The target is a crustacean protein annotated as eukaryotic elongation factor 2 kinase-like isoform X1, and the sequence used here may be just one domain of it. The site is a largely helical surface that mixes methionine and tyrosine side chains with several acidic residues and an arginine.

Target sequence: MTYAAEAGDRAAMIFLAKVYDTGLNLGTRVRSWTEAVRLYSKAVAALTEMDDDGHFDGTMDDPQYQLIARQAEMYRDGGFGLEINYVKAAELFSTAADDAMESMKGRIASKYYELAEEMSALAEEA

The starting design, a 66-residue minibinder: MSEEEIFEELEKYLVKRAREEGVDSAYRILYRVRKKLKGNPVFRKHQLKILKAIIKVEEEKEAAAQ

All structures here are computed, and each outcome comes from how a structure prediction model scores the interface, with nothing measured.

At the start, the binder's second helix lies against target Asp98, Met101, Glu102 and Gly106, while its third helix reaches target Arg107, Ser110, Tyr113 and Glu114, among others. Each new design is made from the best one so far, called the reference, and compared with it.

The first replacement is K35M, in the second helix, where binder Lys35 has no lasting contact with the target. The design is predicted to bind far better. Met35 rests against target Asp98, and binder Arg34 gains a hydrogen bond to target Ser94, although the salt bridge from binder Glu58 to target Arg107 is lost. Methionine may help by turning an idle position into a packing surface. K35M is carried forward.

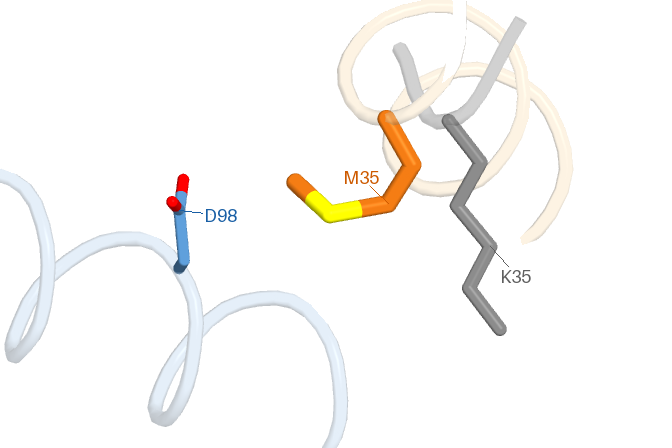
K35M beside target Asp98, with the old side chain in gray, the new one in orange and the target in blue. Only one of the repeated predictions is pictured each time, with dashes for its possible hydrogen bonds; only those that persist from model to model count as bonds in the text.

In the third helix, Q47F replaces a glutamine that only grazes target Tyr113. The calculation favors the change. Phe47 packs against that tyrosine, binder Arg34 forms a hydrogen bond to it, and binder Glu58 regains its salt bridge, while binder Tyr27 and Leu48 give up some packing. An aromatic ring is plausibly a better partner for Tyr113 than a polar amide. Q47F joins the reference.

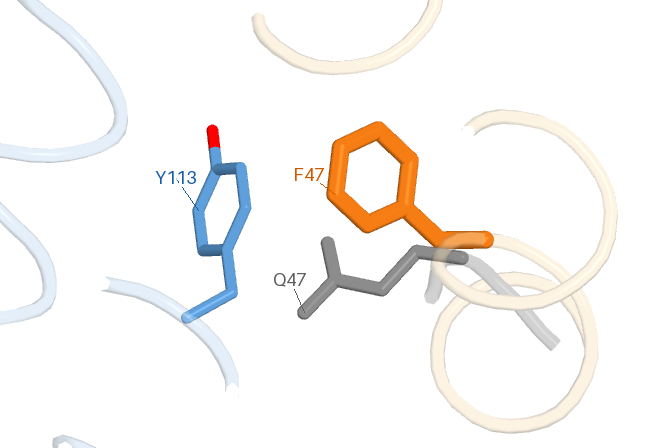
Q47F shown with target Tyr113.

E58D shortens the binder glutamate that pairs with target Arg107. This design is inferior by the score. Asp58 still makes the salt bridge, so the contacts do not readily explain the drop, though the shorter side chain may reach the arginine less comfortably. Glu58 stays.

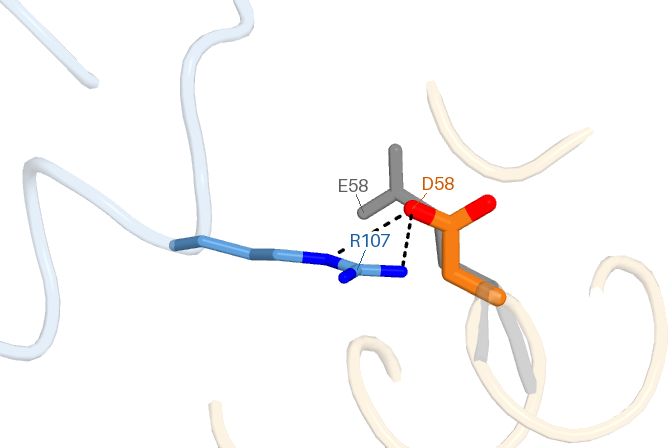
E58D beside target Arg107.

F47W, L48Y and K52Y put larger aromatic residues along the third helix, where Phe47 and Leu48 touch target Tyr113 and Lys52 forms a salt bridge with target Glu114. Together they are predicted to impair binding severely. Trp47 and Tyr48 still meet Tyr113, and Tyr48 adds a hydrogen bond to target Glu117, but Tyr52 offers Glu114 only a hydrogen bond, and binder Leu51 loses contact with target Gly106. Extra bulk or the missing charge pair could be responsible, and the reference is unchanged.

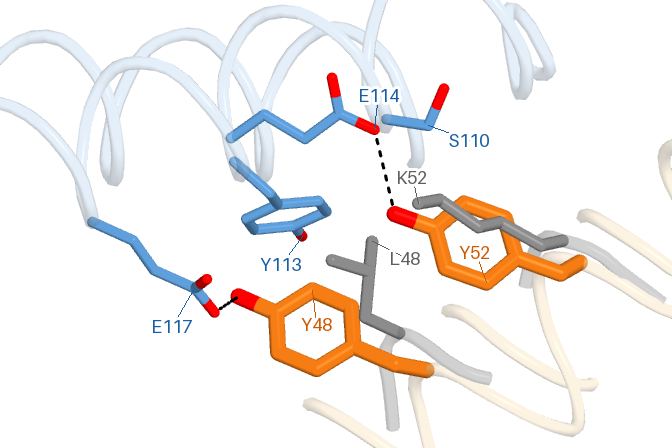
L48Y and K52Y with target Ser110, Tyr113, Glu114 and Glu117.

The next design combines Y27M, L51M and E62Q. In the reference, binder Tyr27 lies on target Met104 and Gly106, Leu51 sits among target Met101, Gly106, Ser110 and Tyr113, and Glu62 pairs with target Arg107. The combination is strongly disfavored by the calculation. The model cannot place this binder reliably, so there are no new contacts to interpret and no single replacement to blame.

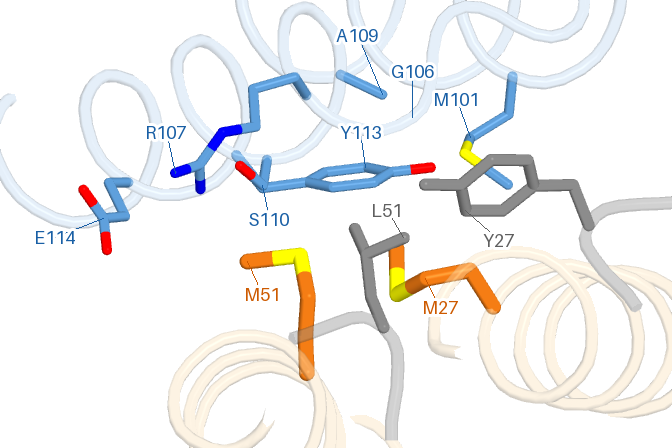
L51M and Y27M with nearby target residues, including Met101, Gly106, Ser110 and Tyr113.

L51Y changes only the binder leucine nestled between target Met101, Gly106, Ser110 and Tyr113. The design is predicted to bind far worse, and its position on the target becomes uncertain. A likely reading is that a space suited to a compact, branched hydrocarbon cannot take a long ring with a polar tip.

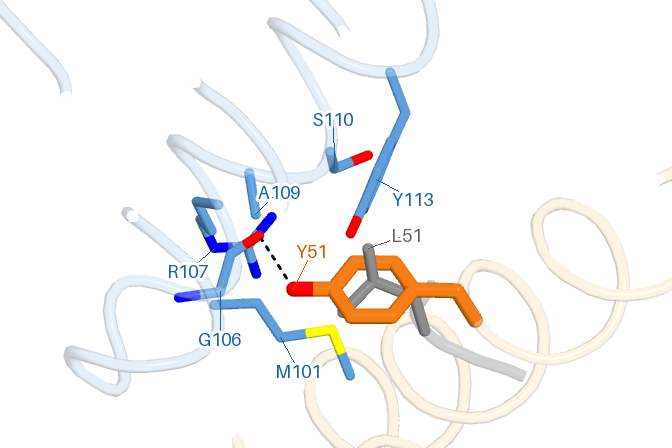
L51Y amid target Met101, Gly106, Arg107, Ala109, Ser110 and Tyr113.

Y27F, M35Q and L48A alter the binder residues that touch, respectively, target Met104 and Gly106, target Asp98 and target Tyr113. By the score, the result is far inferior, and no dependable complex emerges. The design removes a hydroxyl, makes position 35 more polar and trims a leucine to a methyl group, and any of these might contribute.

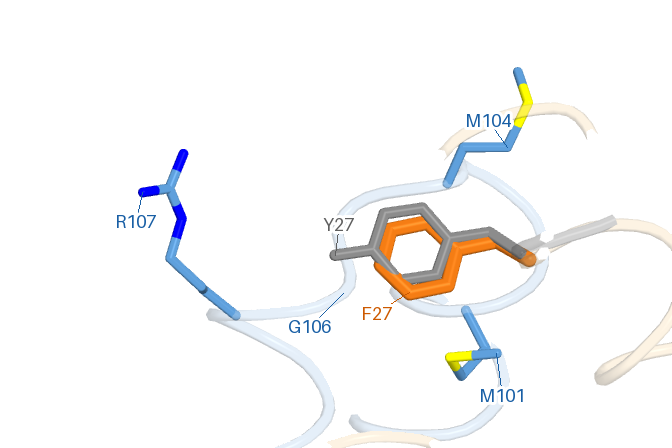
Y27F, overlaid on the reference pose, with target Met101, Met104, Gly106 and Arg107.

Y27E, on its own, puts an acid in place of the binder ring that covers target Met104 and Gly106. The calculation disfavors it heavily and finds no convincing binding arrangement. Glycine has no side chain, so a ring can lie close against it and the nearby methionine. Glutamate probably supplies too little of that flat surface and is costly to shield from water.

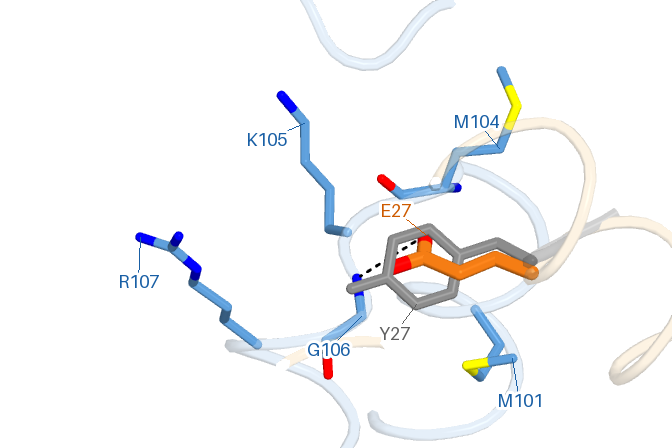
Y27E with target Met101, Met104, Lys105, Gly106 and Arg107.

L51M now appears alone, exchanging the leucine that touches target Met101, Gly106, Ser110 and Tyr113 for a hydrophobic residue of similar size. It is predicted to impair binding greatly. Met51 keeps the other contacts but loses Tyr113, and the second helix loses packing too: binder Tyr27, Leu30 and Met35 part from target Met104, Met101 and Asp98, respectively, although some new contacts form. Taken with L51Y, this suggests that leucine's shape matters as well as its hydrophobicity.

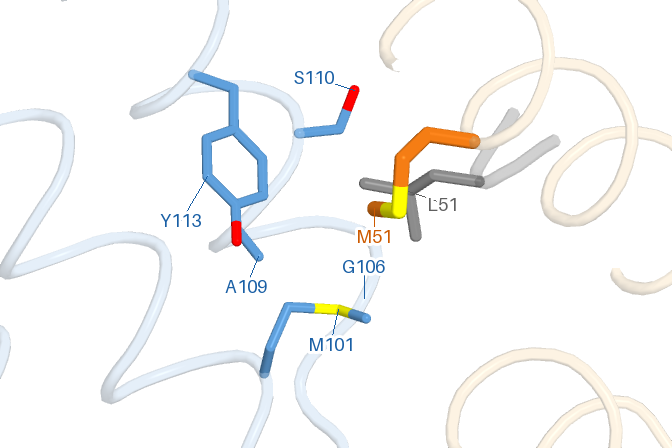
L51M among target Met101, Gly106, Ala109, Ser110 and Tyr113.

E4D, D24N and R32L come as a set. Binder Glu4, in the first helix, and Arg32, in the second, make no persistent target contact, while Asp24 touches target Met104. This design is superior by the score. Asn24 still touches Met104 and the other two positions stay off the interface, so the contacts leave the gain unexplained. A neutral amide may suit the methionine better, or the binder's own fold may benefit. All three replacements enter the reference alongside K35M and Q47F.

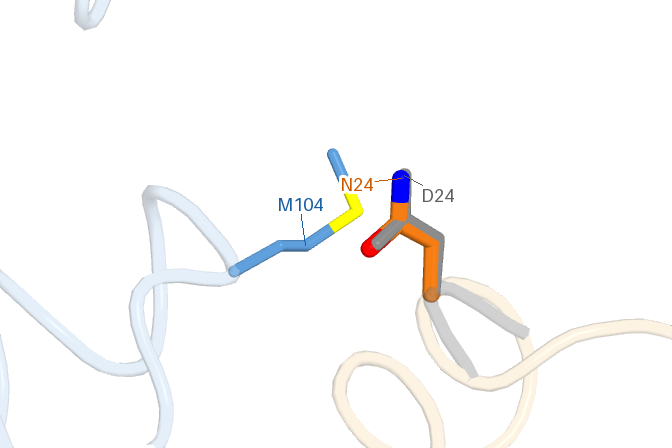
D24N next to target Met104.

M35H swaps the binder methionine resting on target Asp98 for histidine. The design is predicted to bind worse. Like the original lysine, His35 has no stable contact with the target, which supports the idea that methionine's flexible, nonpolar chain is what lets this position pack. Met35 is retained.

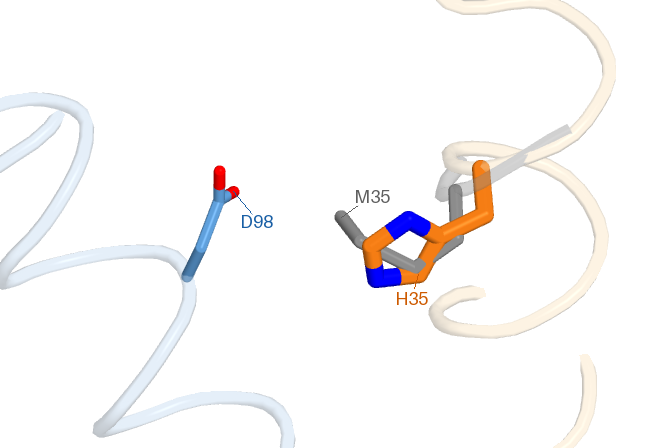
M35H shown with target Asp98.

E58Y places a ring where binder Glu58 both lies against target Arg107 and forms a salt bridge with it. The replacement is strongly disfavored by the calculation. Tyr58 keeps the packing but cannot keep the charge pair, and new contacts from binder Arg28 to target Met104 and from binder Arg34 to target Ser94 do not compensate. Since aspartate also falls short here, the position seems to need both glutamate's charge and its length.

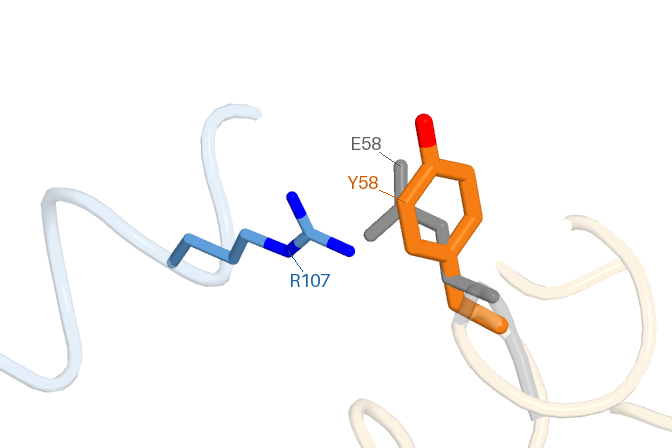
E58Y beside target Arg107.

In the design with K16R, G22S and F47N, the old binder residues Lys16, in the first helix, and Gly22, in a loop, have no regular target contact, while Phe47 lies against target Tyr113. The set is predicted to impair binding. Asn47 only brushes Tyr113, and binder Arg34 loses its packing and hydrogen bond there, bonding to target Ser94 instead. Loss of the ring is the likeliest cause, given the earlier Q47F result, though this design does not isolate it.

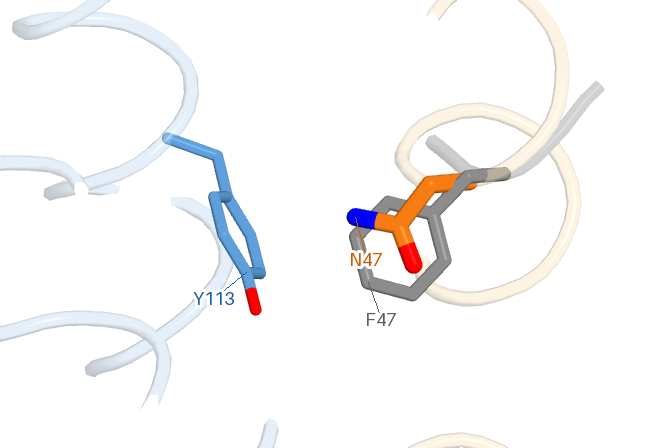
F47N with target Tyr113.

E62Q removes the charge from binder Glu62, another salt bridge partner of target Arg107, while nearly preserving its shape. The score marks this design as far inferior. Gln62 makes a hydrogen bond to the arginine, and binder Glu59 picks up a salt bridge to it. Apparently neither substitutes for a negative charge at position 62.

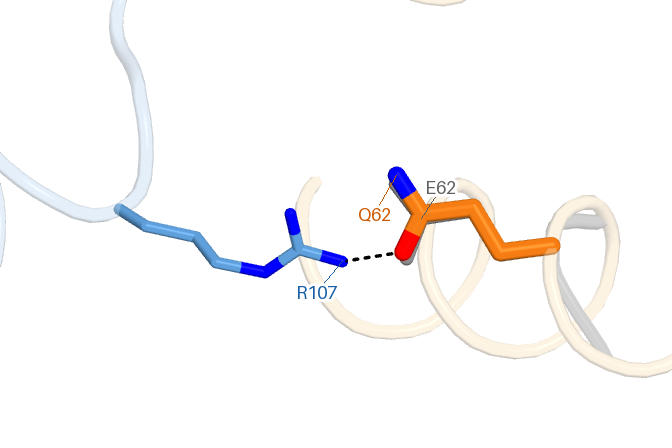
E62Q next to target Arg107.

Y31E, E58K and E62M replace the binder tyrosine that lies on target Met101 and Glu102, along with the glutamates paired with target Arg107. The design is predicted to bind much worse, and the model settles on no trustworthy placement. Repulsion is a reasonable guess, since the reference arrangement would put Glu31 near an acid and Lys58 near an arginine.

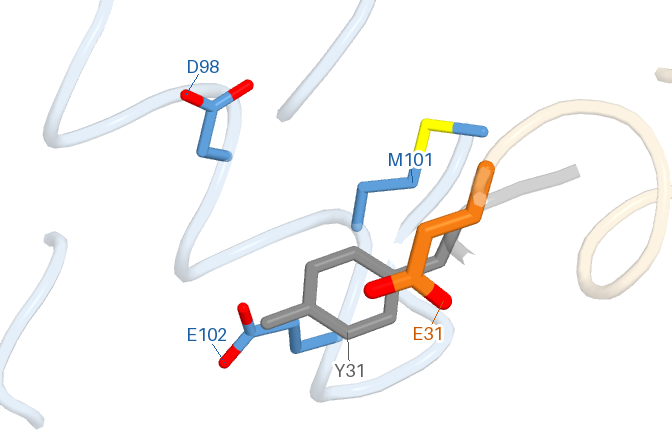
Y31E with target Asp98, Met101 and Glu102.

K52L, E58Q and E62D all act on salt bridges, from binder Lys52 to target Glu114 and from binder Glu58 and Glu62 to target Arg107. The calculation disfavors them by a wide margin. Asp62 keeps its bridge, but Leu52 merely skims target Ser110 and Gln58 hardly reaches Arg107. The lost charge pairs probably matter, although their separate costs are unknown.

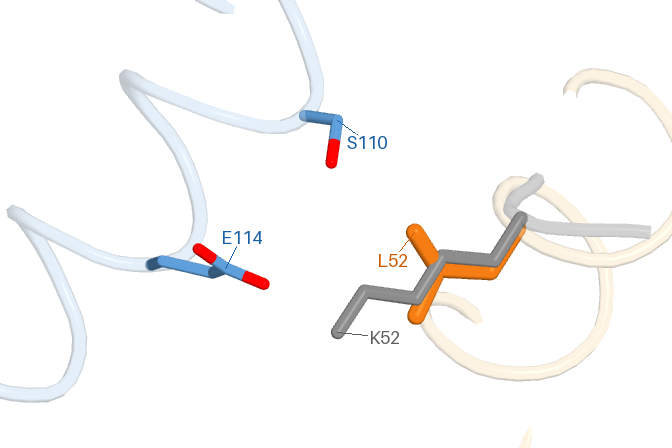
K52L with target Ser110 and Glu114.

Another design carries Y31D, F47Y and E62K, at binder positions that contact target Met101 and Glu102, target Tyr113 and target Arg107, respectively. It is far inferior by the score. Asp31 keeps the same neighbors and Tyr47 adds a hydrogen bond to Tyr113, but Lys62 brings a positive charge close to Arg107. Binder Arg34 also leaves Tyr113 and pairs with Glu102, and binder Met35 comes off target Asp98. The charge reversal is a strong suspect, because simply neutralizing Glu62 is already costly.

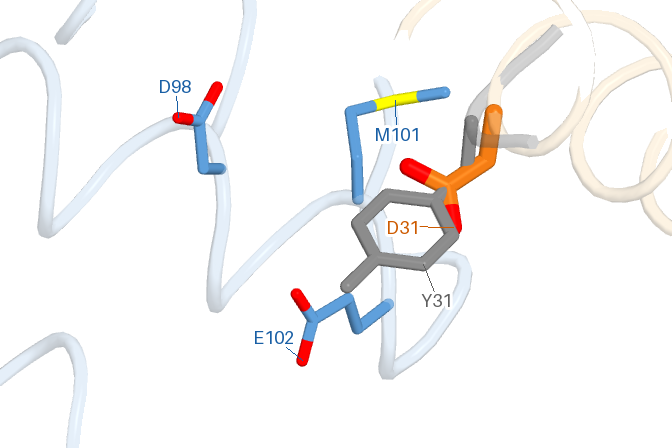
Y31D beside target Asp98, Met101 and Glu102.

E59K reverses the charge of binder Glu59, which has only a glancing contact with target Arg107. The replacement is predicted to impair binding sharply, leaving no reliable model of the complex. Position 59 lies beside binder Glu58 and Glu62, so a lysine may weaken the negative patch around the arginine or repel it directly. Charges act at a distance, so even a residue with little direct contact can matter.

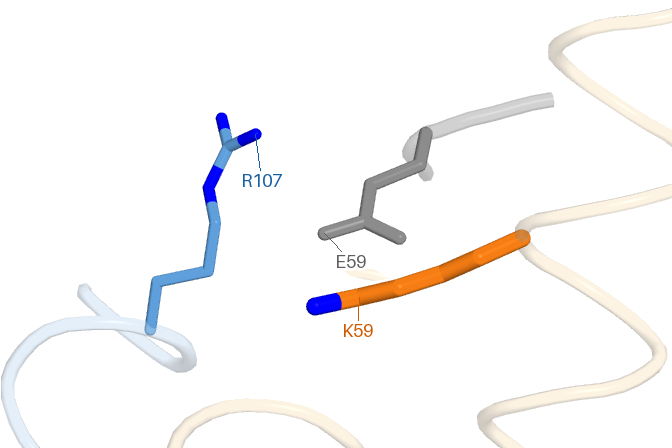
E59K, overlaid on the reference pose, with target Arg107.

Y27L, L30E and L51I change binder Tyr27, on target Met104 and Gly106; binder Leu30, on target Met101; and binder Leu51, on target Met101, Ser110 and Tyr113. The design is predicted to bind far worse and cannot be positioned with any certainty. A charge beside Met101, the loss of a ring and a differently branched side chain could each disturb the packing, but their effects cannot be separated.

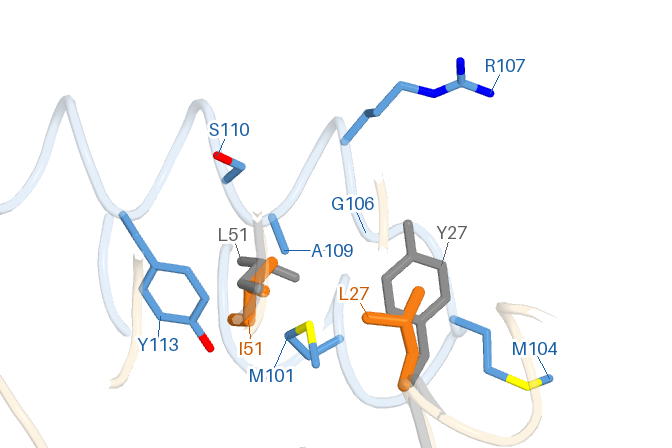
L51I and Y27L, overlaid on the reference pose, with target residues including Met101, Met104, Gly106, Ser110 and Tyr113.

The best design overall is the reference that carries E4D, D24N, R32L, K35M and Q47F. It is predicted to bind far better than the starting design, and its interface is modelled with confidence.

Final sequence: MSEDEIFEELEKYLVKRAREEGVNSAYRILYLVRMKLKGNPVFRKHFLKILKAIIKVEEEKEAAAQ

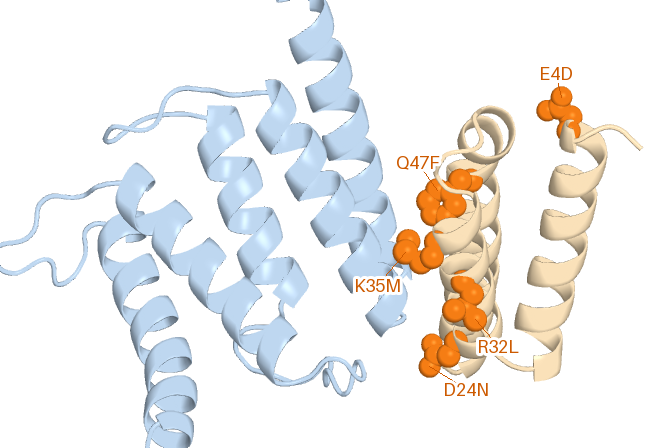
The final complex, with the target in pale blue, the binder in pale orange and the side chains that differ from the start as orange spheres.

Against this target, the predictions favor a closely fitted, mostly nonpolar center. Binder position 51 does best as leucine, against target Met101, Ser110 and Tyr113, and position 27 as tyrosine, over target Met104 and Gly106. Phenylalanine at 47, against target Tyr113, and methionine at 35, against target Asp98, each improve predicted binding as single replacements. Binder Asn24, Leu30, Tyr31 and Leu48 fill out the packing, though they are varied only in combinations. Binder Arg34, Lys38 and Ile55 also contact the target but are never varied.

Around that center, the predictions favor complementary charge: glutamates at binder positions 58, 59 and 62 near target Arg107 and, on less direct evidence, lysine at 52 opposite target Glu114. They argue against neutralizing or reversing those acids, shortening Glu58, putting an acid at 27, or reshaping Leu51, even to a residue as similar as methionine.